Substitutions in a minibinder against a Kerstersia DUF35 protein

The target is a DUF35 domain-containing protein from Kerstersia.

Target sequence: MPPRLRSGAGLALASGEGLGRLRLQVCQGCGQTQYPPRDVCVHCLDDALDWQDVPQGARLVASTTLHHSHFPYFQARLPWRIATVRLDCGPVAVIHLGDGCRGEPGERLSVTLRRDGGGMAVLFGQPEE

Starting binder sequence: GNHNDADFSSISAEQLRELAENLREQAYSVEEFRFIMEGIRENFKAAGRYEDVKDVFDEFLNQ

The two are predicted to dock like this:
């Protein structure tokens, strides 16, 4: 039995089908985009959720750099730059920040799914072109 | 921006709760989730804002 790393909907995102894009659930009942993925719409509870390519634009809300860990996996990858962003399509998300990002509130970003150096599929921000 | 003051300690408790739920779904493991949440908690303490958001950290880290 393989170890469970994420929820069923979270594992679908991690599969890598959307690499290089931003694909999120859009509710057919209320039209809202949601993140993280779930089995029902968190707004209206409709279960008619479609995965769609959505606008990749985002505005940085806050960022931080993480400097310490007790776990060897994270120690080997410090410092970690992460941010919370407001996606143009609606949701707030936690993402990894690319080296070119300034990390300042209001910074415009493009967010896509990428694999990090450890092979995990993560939301990754880069400067908007 | 003339100052590098963009950190998680500037968000509201509601935004922090949404961030924590998001992070729990994305985290590779419980250890990754705790690592990030504990780091953010230290940022709130350093900013003098921890009491504003303590209940969120208690909810997600005392499980």
């Amino acid at each position: 039995m393989p170890p469970r790393l994420r929820s069923g909907a979270g594992l679908a995102l991690a599969s890598g089908e959307g690499l290089g894009r931003l694909r999120l659930q859009v509710c057919q009942g209320c039209g809202q985009t949601q993140y993280p993925p779930r089995d029902v719409c968190v707004h209206c509870l409709d279960d008619a959720l479609d995965w769609q390519d959505v606008p990749q634009g985002a505005r940085l809300v806050a960022s931080t750099t993480l400097h310490h860990s007790h776990f060897p996996y994270f120690q080997a990858r410090l410092p970690w730059r992460i941010a919370t962003v407001r996606l143009d399509c609606g949701p707030v998300a936690v993402i990894h920040l690319g080296d070119g990002c300034r990390g300042e509130p209001g910074e415009r970003l493009s967010v896509t799914l990428r694999r990090d150096g450890g092979g995990m599929a993560v939301l990754f921000g880069q400067p908007e072109e | 921006g003339n100052h590098n003051d963009a950190d998680f300690s500037s968000i509201s408790a509601e935004q922090l709760r949404e961030l924590a739920e998001n992070l729990r779904e994305q985290a590779y493991s419980v250890e990754e989730f705790r690592f990030i949440m504990e780091g953010i908690r230290e940022n709130f303490k350093a900013a003098g804002r921890y009491e504003d958001v303590k209940d969120v950290f208690d909810e997600f880290l005392n499980q």

All structures and outcomes here come from computation, not from measurement.

1. With the starting binder as the template, the first design substitutes E to M at position 18 and E to T at position 25, both in helix 1. E18 has no stable target partner, while E25 rests against target P36. Predicted affinity is essentially unchanged, and the template is kept. The design cannot be placed reliably on the target, so its new contacts are unknown.

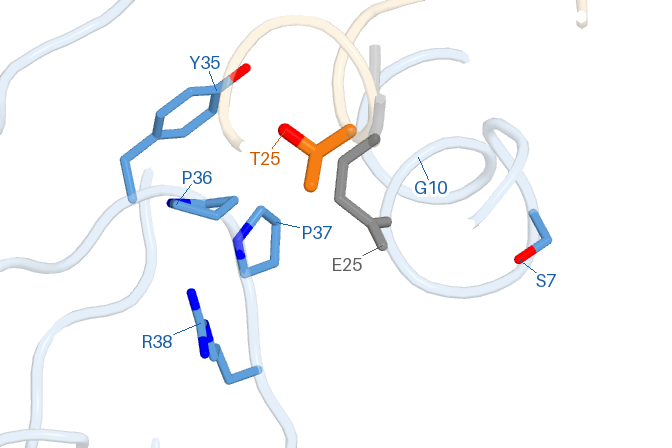
E to T at position 25 near target Y35, P36 and R38, with the old side chain gray, the new one orange and target residues blue. Throughout, dashed lines are the polar contacts of just the one model drawn; a bond that most other predictions lack is treated as absent in the text.

2. Helix 2 receives E to I at position 32 and F to M at position 35. E32 touches target F74, and F35 lies against target L66, H68, S69, F74 and L78. The pair is predicted to be neutral and is not retained. The binder sits differently, with I32 against target L66, F74 and I82, and M35 against target T64 and L66. Added hydrophobic contact at 32 may offset the missing ring.

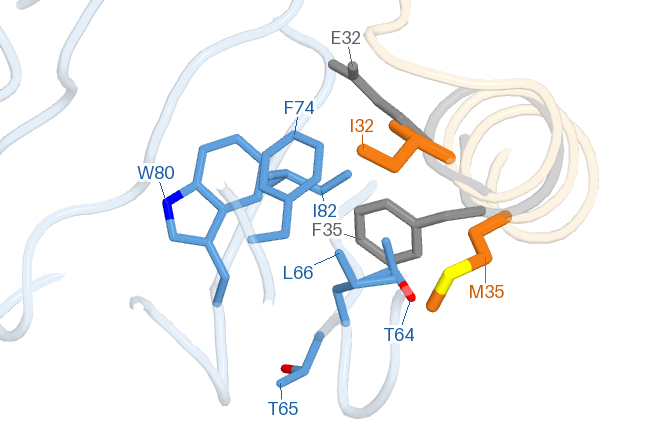
E to I at position 32 and F to M at position 35 near target L66, F74 and I82, with the old binder overlaid on the new pose.

3. The only substitution is E to D at position 32, shortening the acidic side chain that meets target F74. Predicted affinity falls, and the template stands. No dependable binding geometry emerges; in this template, the shorter side chain may reach the ring less easily.

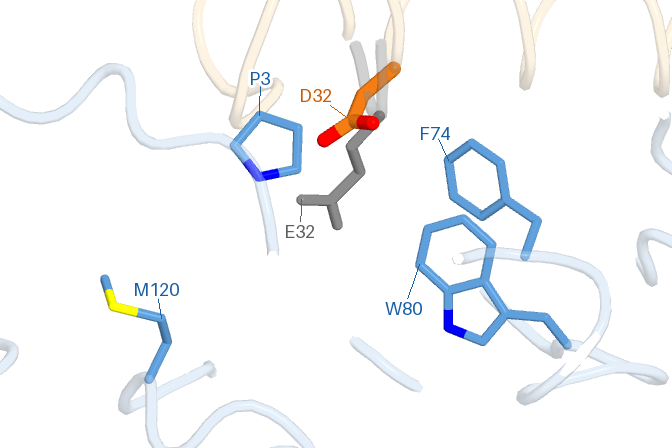
E to D at position 32, with target F74, W80 and M120.

4. This design combines A to Q at position 6 with E to K at position 31. Loop residue A6 touches target P105 and hydrogen-bonds through its backbone to target S63; E31, in helix 2, contacts target F71. The combination is predicted to be deleterious and is dropped. Its placement is uncertain, and either the added bulk or the reversed charge could be responsible.

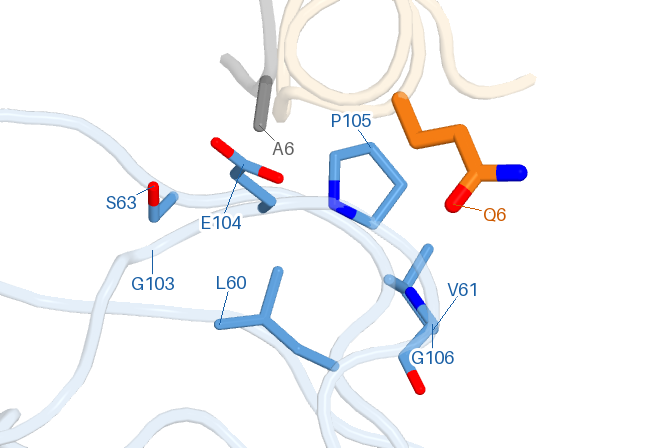
A to Q at position 6 near target V61, S63 and P105, with the variant overlaid on the template's pose.

5. Next come Q to F at position 26, in helix 1, and F to E at position 35. Q26 contacts and hydrogen-bonds to target Y35, while F35 occupies the patch around target L66, F74 and L78. Predicted affinity falls, so neither is kept. The model settles on no clear arrangement. A charge on a largely nonpolar patch is a plausible cost, as is losing the glutamine's hydrogen bond.

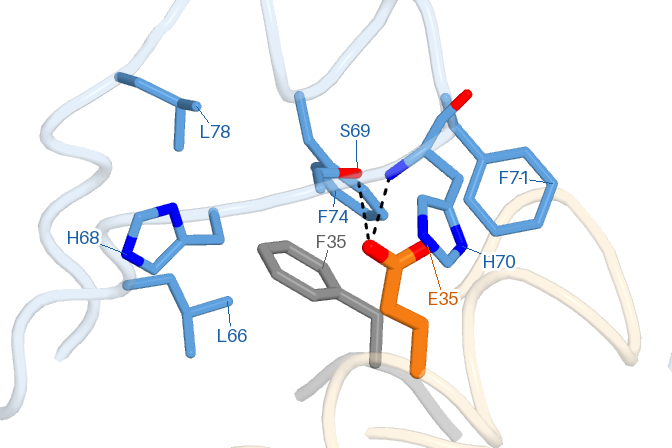
F to E at position 35, with target L66, H68, F74 and L78.

6. E to K at position 31 is now paired with N to E at position 43, also in helix 2. E31 lies against target F71, and N43 hydrogen-bonds to target T64. This design is predicted to be deleterious and is set aside. Its contacts are unresolved. Glutamate cannot donate a side-chain hydrogen bond as asparagine can, but K31, shared with design 4, is also a suspect.

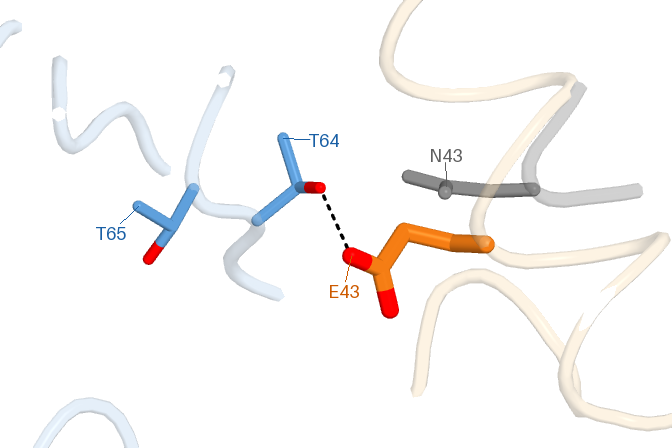
N to E at position 43, beside target T64 and T65.

7. The N-terminal loop takes A to L at position 6 and F to A at position 8. A6 meets target S63 and P105, and F8 spreads across target A62, T64, I82, A83 and T84. Predicted affinity falls, leaving the template in place. No trustworthy complex is obtained. Alanine probably leaves the target's strands poorly covered, although the leucine may contribute too.

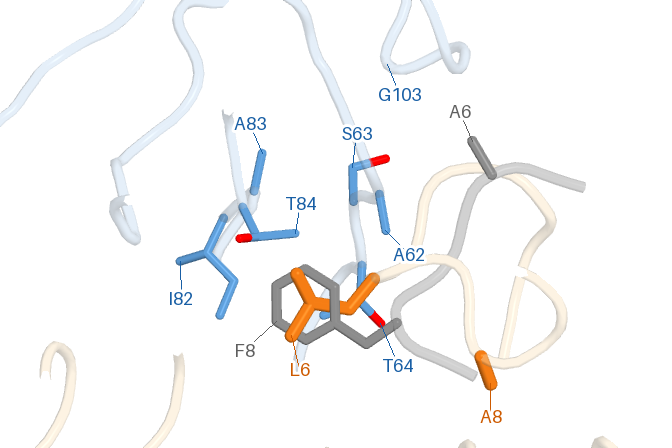
A to L at position 6 and F to A at position 8 near target A62, T64 and I82, with the variant overlaid on the template's pose.

8. F to Y at position 35 adds a hydroxyl to the ring lying among target L66, H68, S69, F74 and L78. The substitution is predicted to be deleterious, and F35 stays. The tyrosine cannot be located with confidence, but the site may lack room or a hydrogen-bond partner for its polar tip.

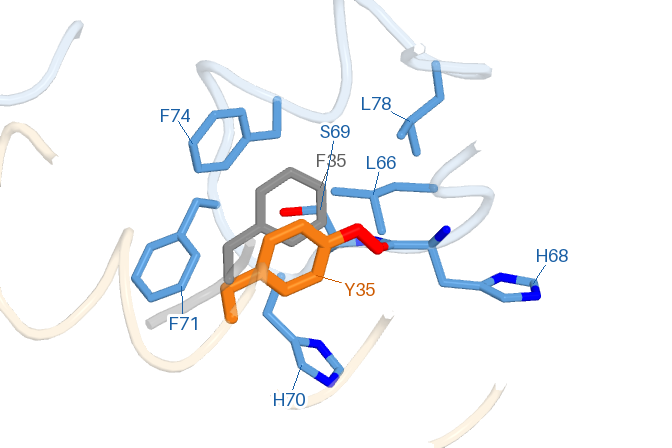
F to Y at position 35, with target L66, S69, F74 and L78.

9. F to V at position 8 accompanies E to L at position 32. F8 covers the strands around target A62 and I82, and E32 touches target F74. Predicted affinity holds roughly level, so the template is unchanged. V8 only grazes target T64, whereas L32 contacts target F74 and M120. As in design 2, a hydrophobic residue at 32 may compensate for a ring lost elsewhere.

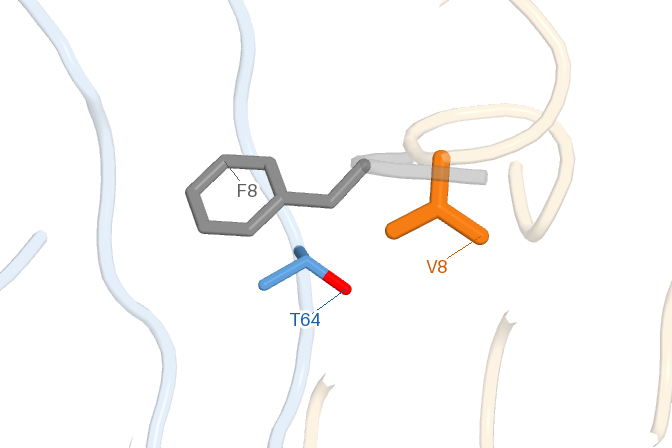
F to V at position 8 beside target T64, with the old binder overlaid on the new pose.

10. The substitutions are I to F at position 11 and E to I at position 25. Loop residue I11 scarcely reaches target A62, and E25 rests on target P36. Predicted affinity rises sharply, and this design becomes the template. F11 now sits against target A62, I25 keeps the contact with target P36, and binder Q26 also reaches that proline. The larger ring probably closes a gap, and isoleucine should suit proline's nonpolar surface better than glutamate does. The two contributions cannot be separated.

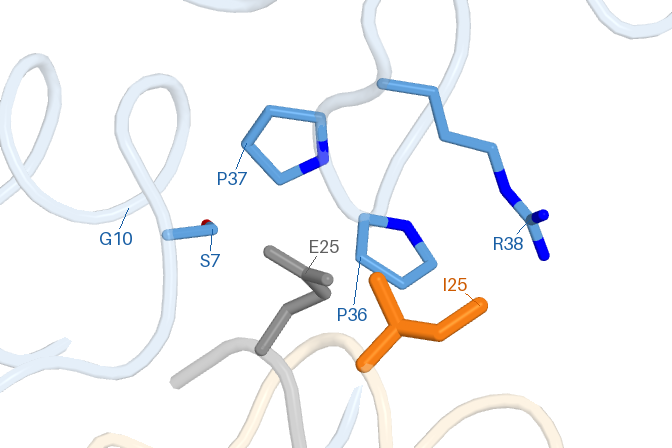
E to I at position 25, with target P36, P37 and R38.

11. N to L at position 22 alters a helix 1 residue that, in the new template, only brushes target P36 and R38. The substitution is predicted to be beneficial and is carried forward. L22 nestles against target P36, V92, A93 and V94, suggesting that this nonpolar surface prefers a hydrocarbon to an amide of similar size. Elsewhere, binder A6 gains contact with target A62, and binder D7 touches and hydrogen-bonds to target T64.

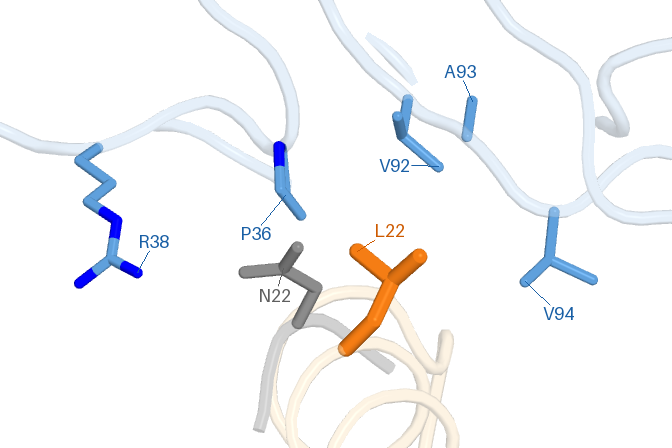
N to L at position 22, with target P36, V92, A93 and V94.

12. This design makes one substitution, F to Q at position 8. Here F8 contacts target A62, S63, T64, I82, A83 and T84, and its backbone hydrogen-bonds to that of S63. Predicted affinity falls, so F8 is retained. Q8 makes only glancing contact with target T64, and binder A6 loses its hold on target A62, S63 and P105. Binder F11, L19 and I40 gain contacts with target S63, V94 and T64, respectively, apparently without making up the loss. The ring seems to anchor the surrounding loop.

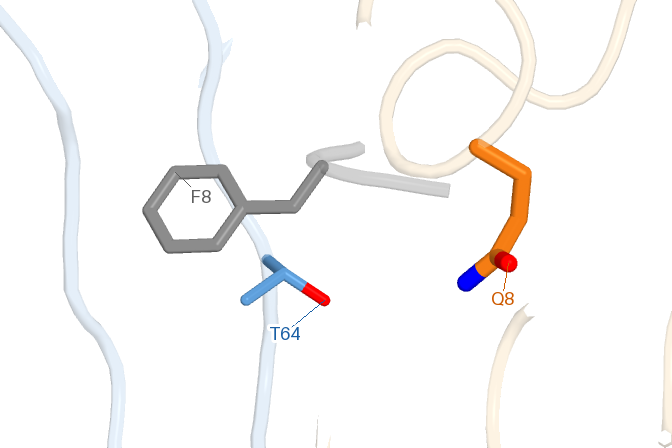
F to Q at position 8 beside target T64, with the old binder overlaid on the new pose.

13. Two arginines enter, through S to R at position 29 and I to R at position 40. S29, between the helices, lightly touches target P3; I40, in helix 2, skims target T64 and L66. The pair is predicted to be strongly deleterious and is discarded. No reliable placement is found. Long, charged side chains may crowd the interface, or losing I40 may disturb the binder's own packing.

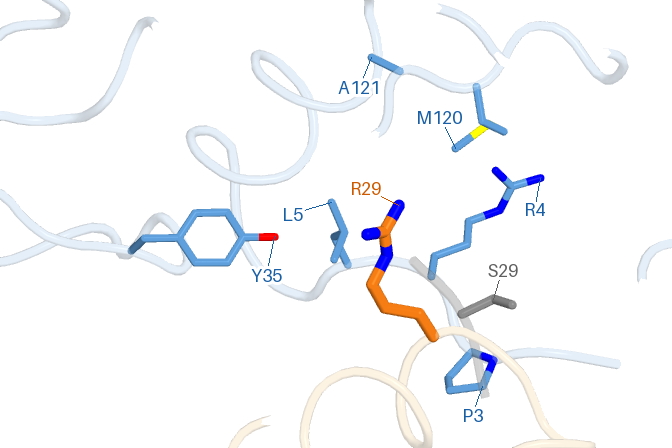
S to R at position 29, with target P3, R4, L5 and M120.

14. D to H at position 7 is combined with G to I at position 39. Loop residue D7 contacts and hydrogen-bonds to target T64, while G39, in helix 2, just reaches target L66. Predicted affinity falls steeply, and the template stands. The new contacts are uncertain. Isoleucine may not fit where glycine allows a close approach, and histidine may forfeit the hydrogen bond.

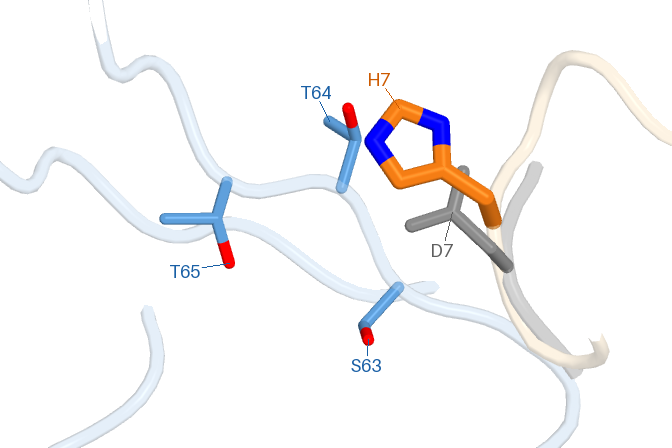
D to H at position 7, with target S63, T64 and T65.

15. This design carries D to Y at position 5 and E to D at position 32. Loop residue D5 has no persistent target contact, and E32 lies against target F74. Predicted affinity rises, and both substitutions join the template. Y5 also lacks a steady partner, and D32 still meets target F74. Binder Q26 trades packing against target V94 for contact with A93 and a hydrogen bond to the V92 backbone. Binder Y28 gains target V122, while binder L22 loses target V92 and A93. Since D32 alone is deleterious in design 3, Y5 or the altered template may make the difference; the substituted residues' own contacts do not explain it.

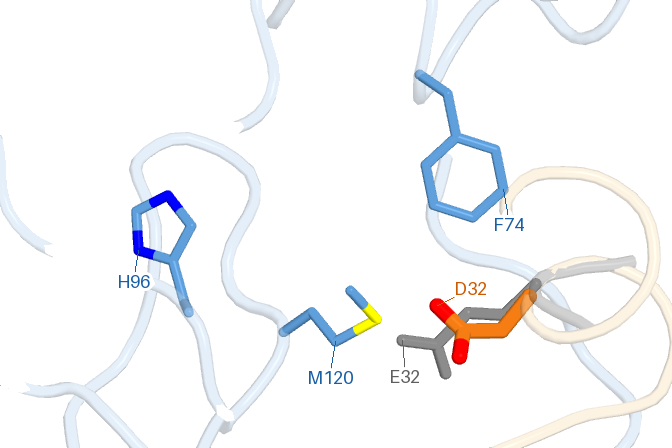
E to D at position 32, with target F74, H96 and M120.

16. F to L at position 8 is paired with A to E at position 27. F8 spans target residues 62 to 64 and 82 to 84, and A27, between the helices, hydrogen-bonds through its backbone to target S7. The design is predicted to be strongly deleterious and is not adopted. Its binding geometry is unresolved. Leucine may cover the strands less well than a flat ring, or glutamate may be hard to accommodate in the turn.

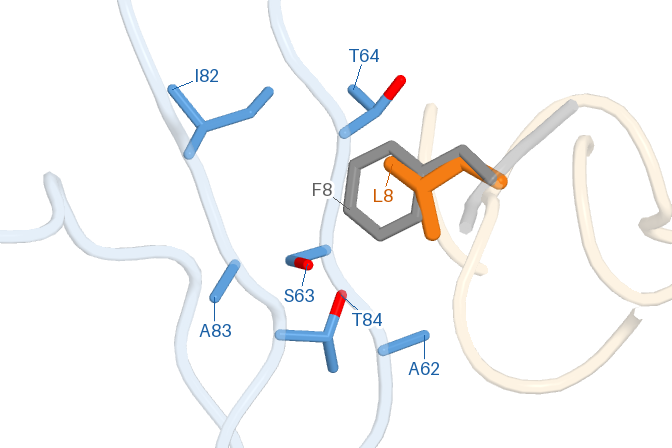
F to L at position 8, with target A62, T64, I82 and T84.

Design 15 is the best overall, with a confidently modelled interface and a predicted affinity far above that of the start. It carries Y5, F11, L22, I25 and D32.

Final binder sequence: GNHNYADFSSFSAEQLRELAELLRIQAYSVEDFRFIMEGIRENFKAAGRYEDVKDVFDEFLNQ

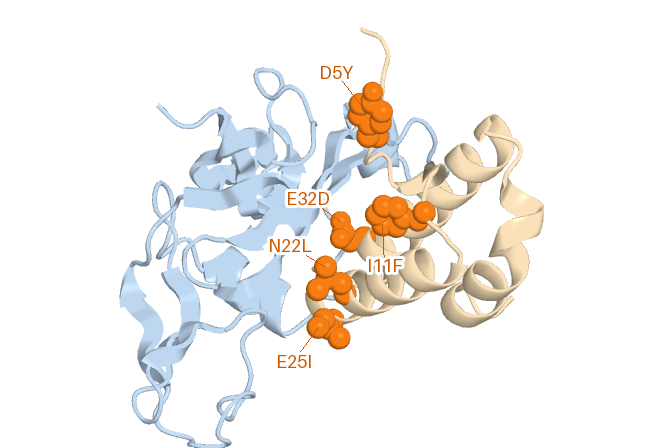
The whole final complex, with the target pale blue, the binder pale orange and side chains that differ from the start as orange spheres.

The predictions favor a binder that covers three largely nonpolar areas of this target. On the strands around target A62 and I82, they favor phenylalanine at binder position 8, supported by F11 and by hydrogen bonds from binder A6, D7, F8 and N43 to target S63 or T64. Around target P36 and V94, they favor aliphatic residues in helix 1: leucine at 22, beneficial on its own, and isoleucine at 25, tested only with F11. On the patch formed by target L66, F74 and L78, they favor phenylalanine at 35, with binder I36 alongside.

Between these areas, binder Q26 hydrogen-bonds to the backbone of target V92 and V94. Binder Y28, never varied, contacts target G10, L13, M120 and V122. Position 32 depends on context and shows no single preferred chemistry.

The clearest things to avoid are polar replacements for the binder's rings, such as glutamine at 8 or tyrosine at 35. Smaller nonpolar residues at those positions break even only in designs that also have a hydrophobic residue at 32. The predictions also disfavor designs with added bulk or altered charge at binder positions 6, 7, 26, 27, 29, 31, 39, 40 and 43, although that evidence comes entirely from paired substitutions.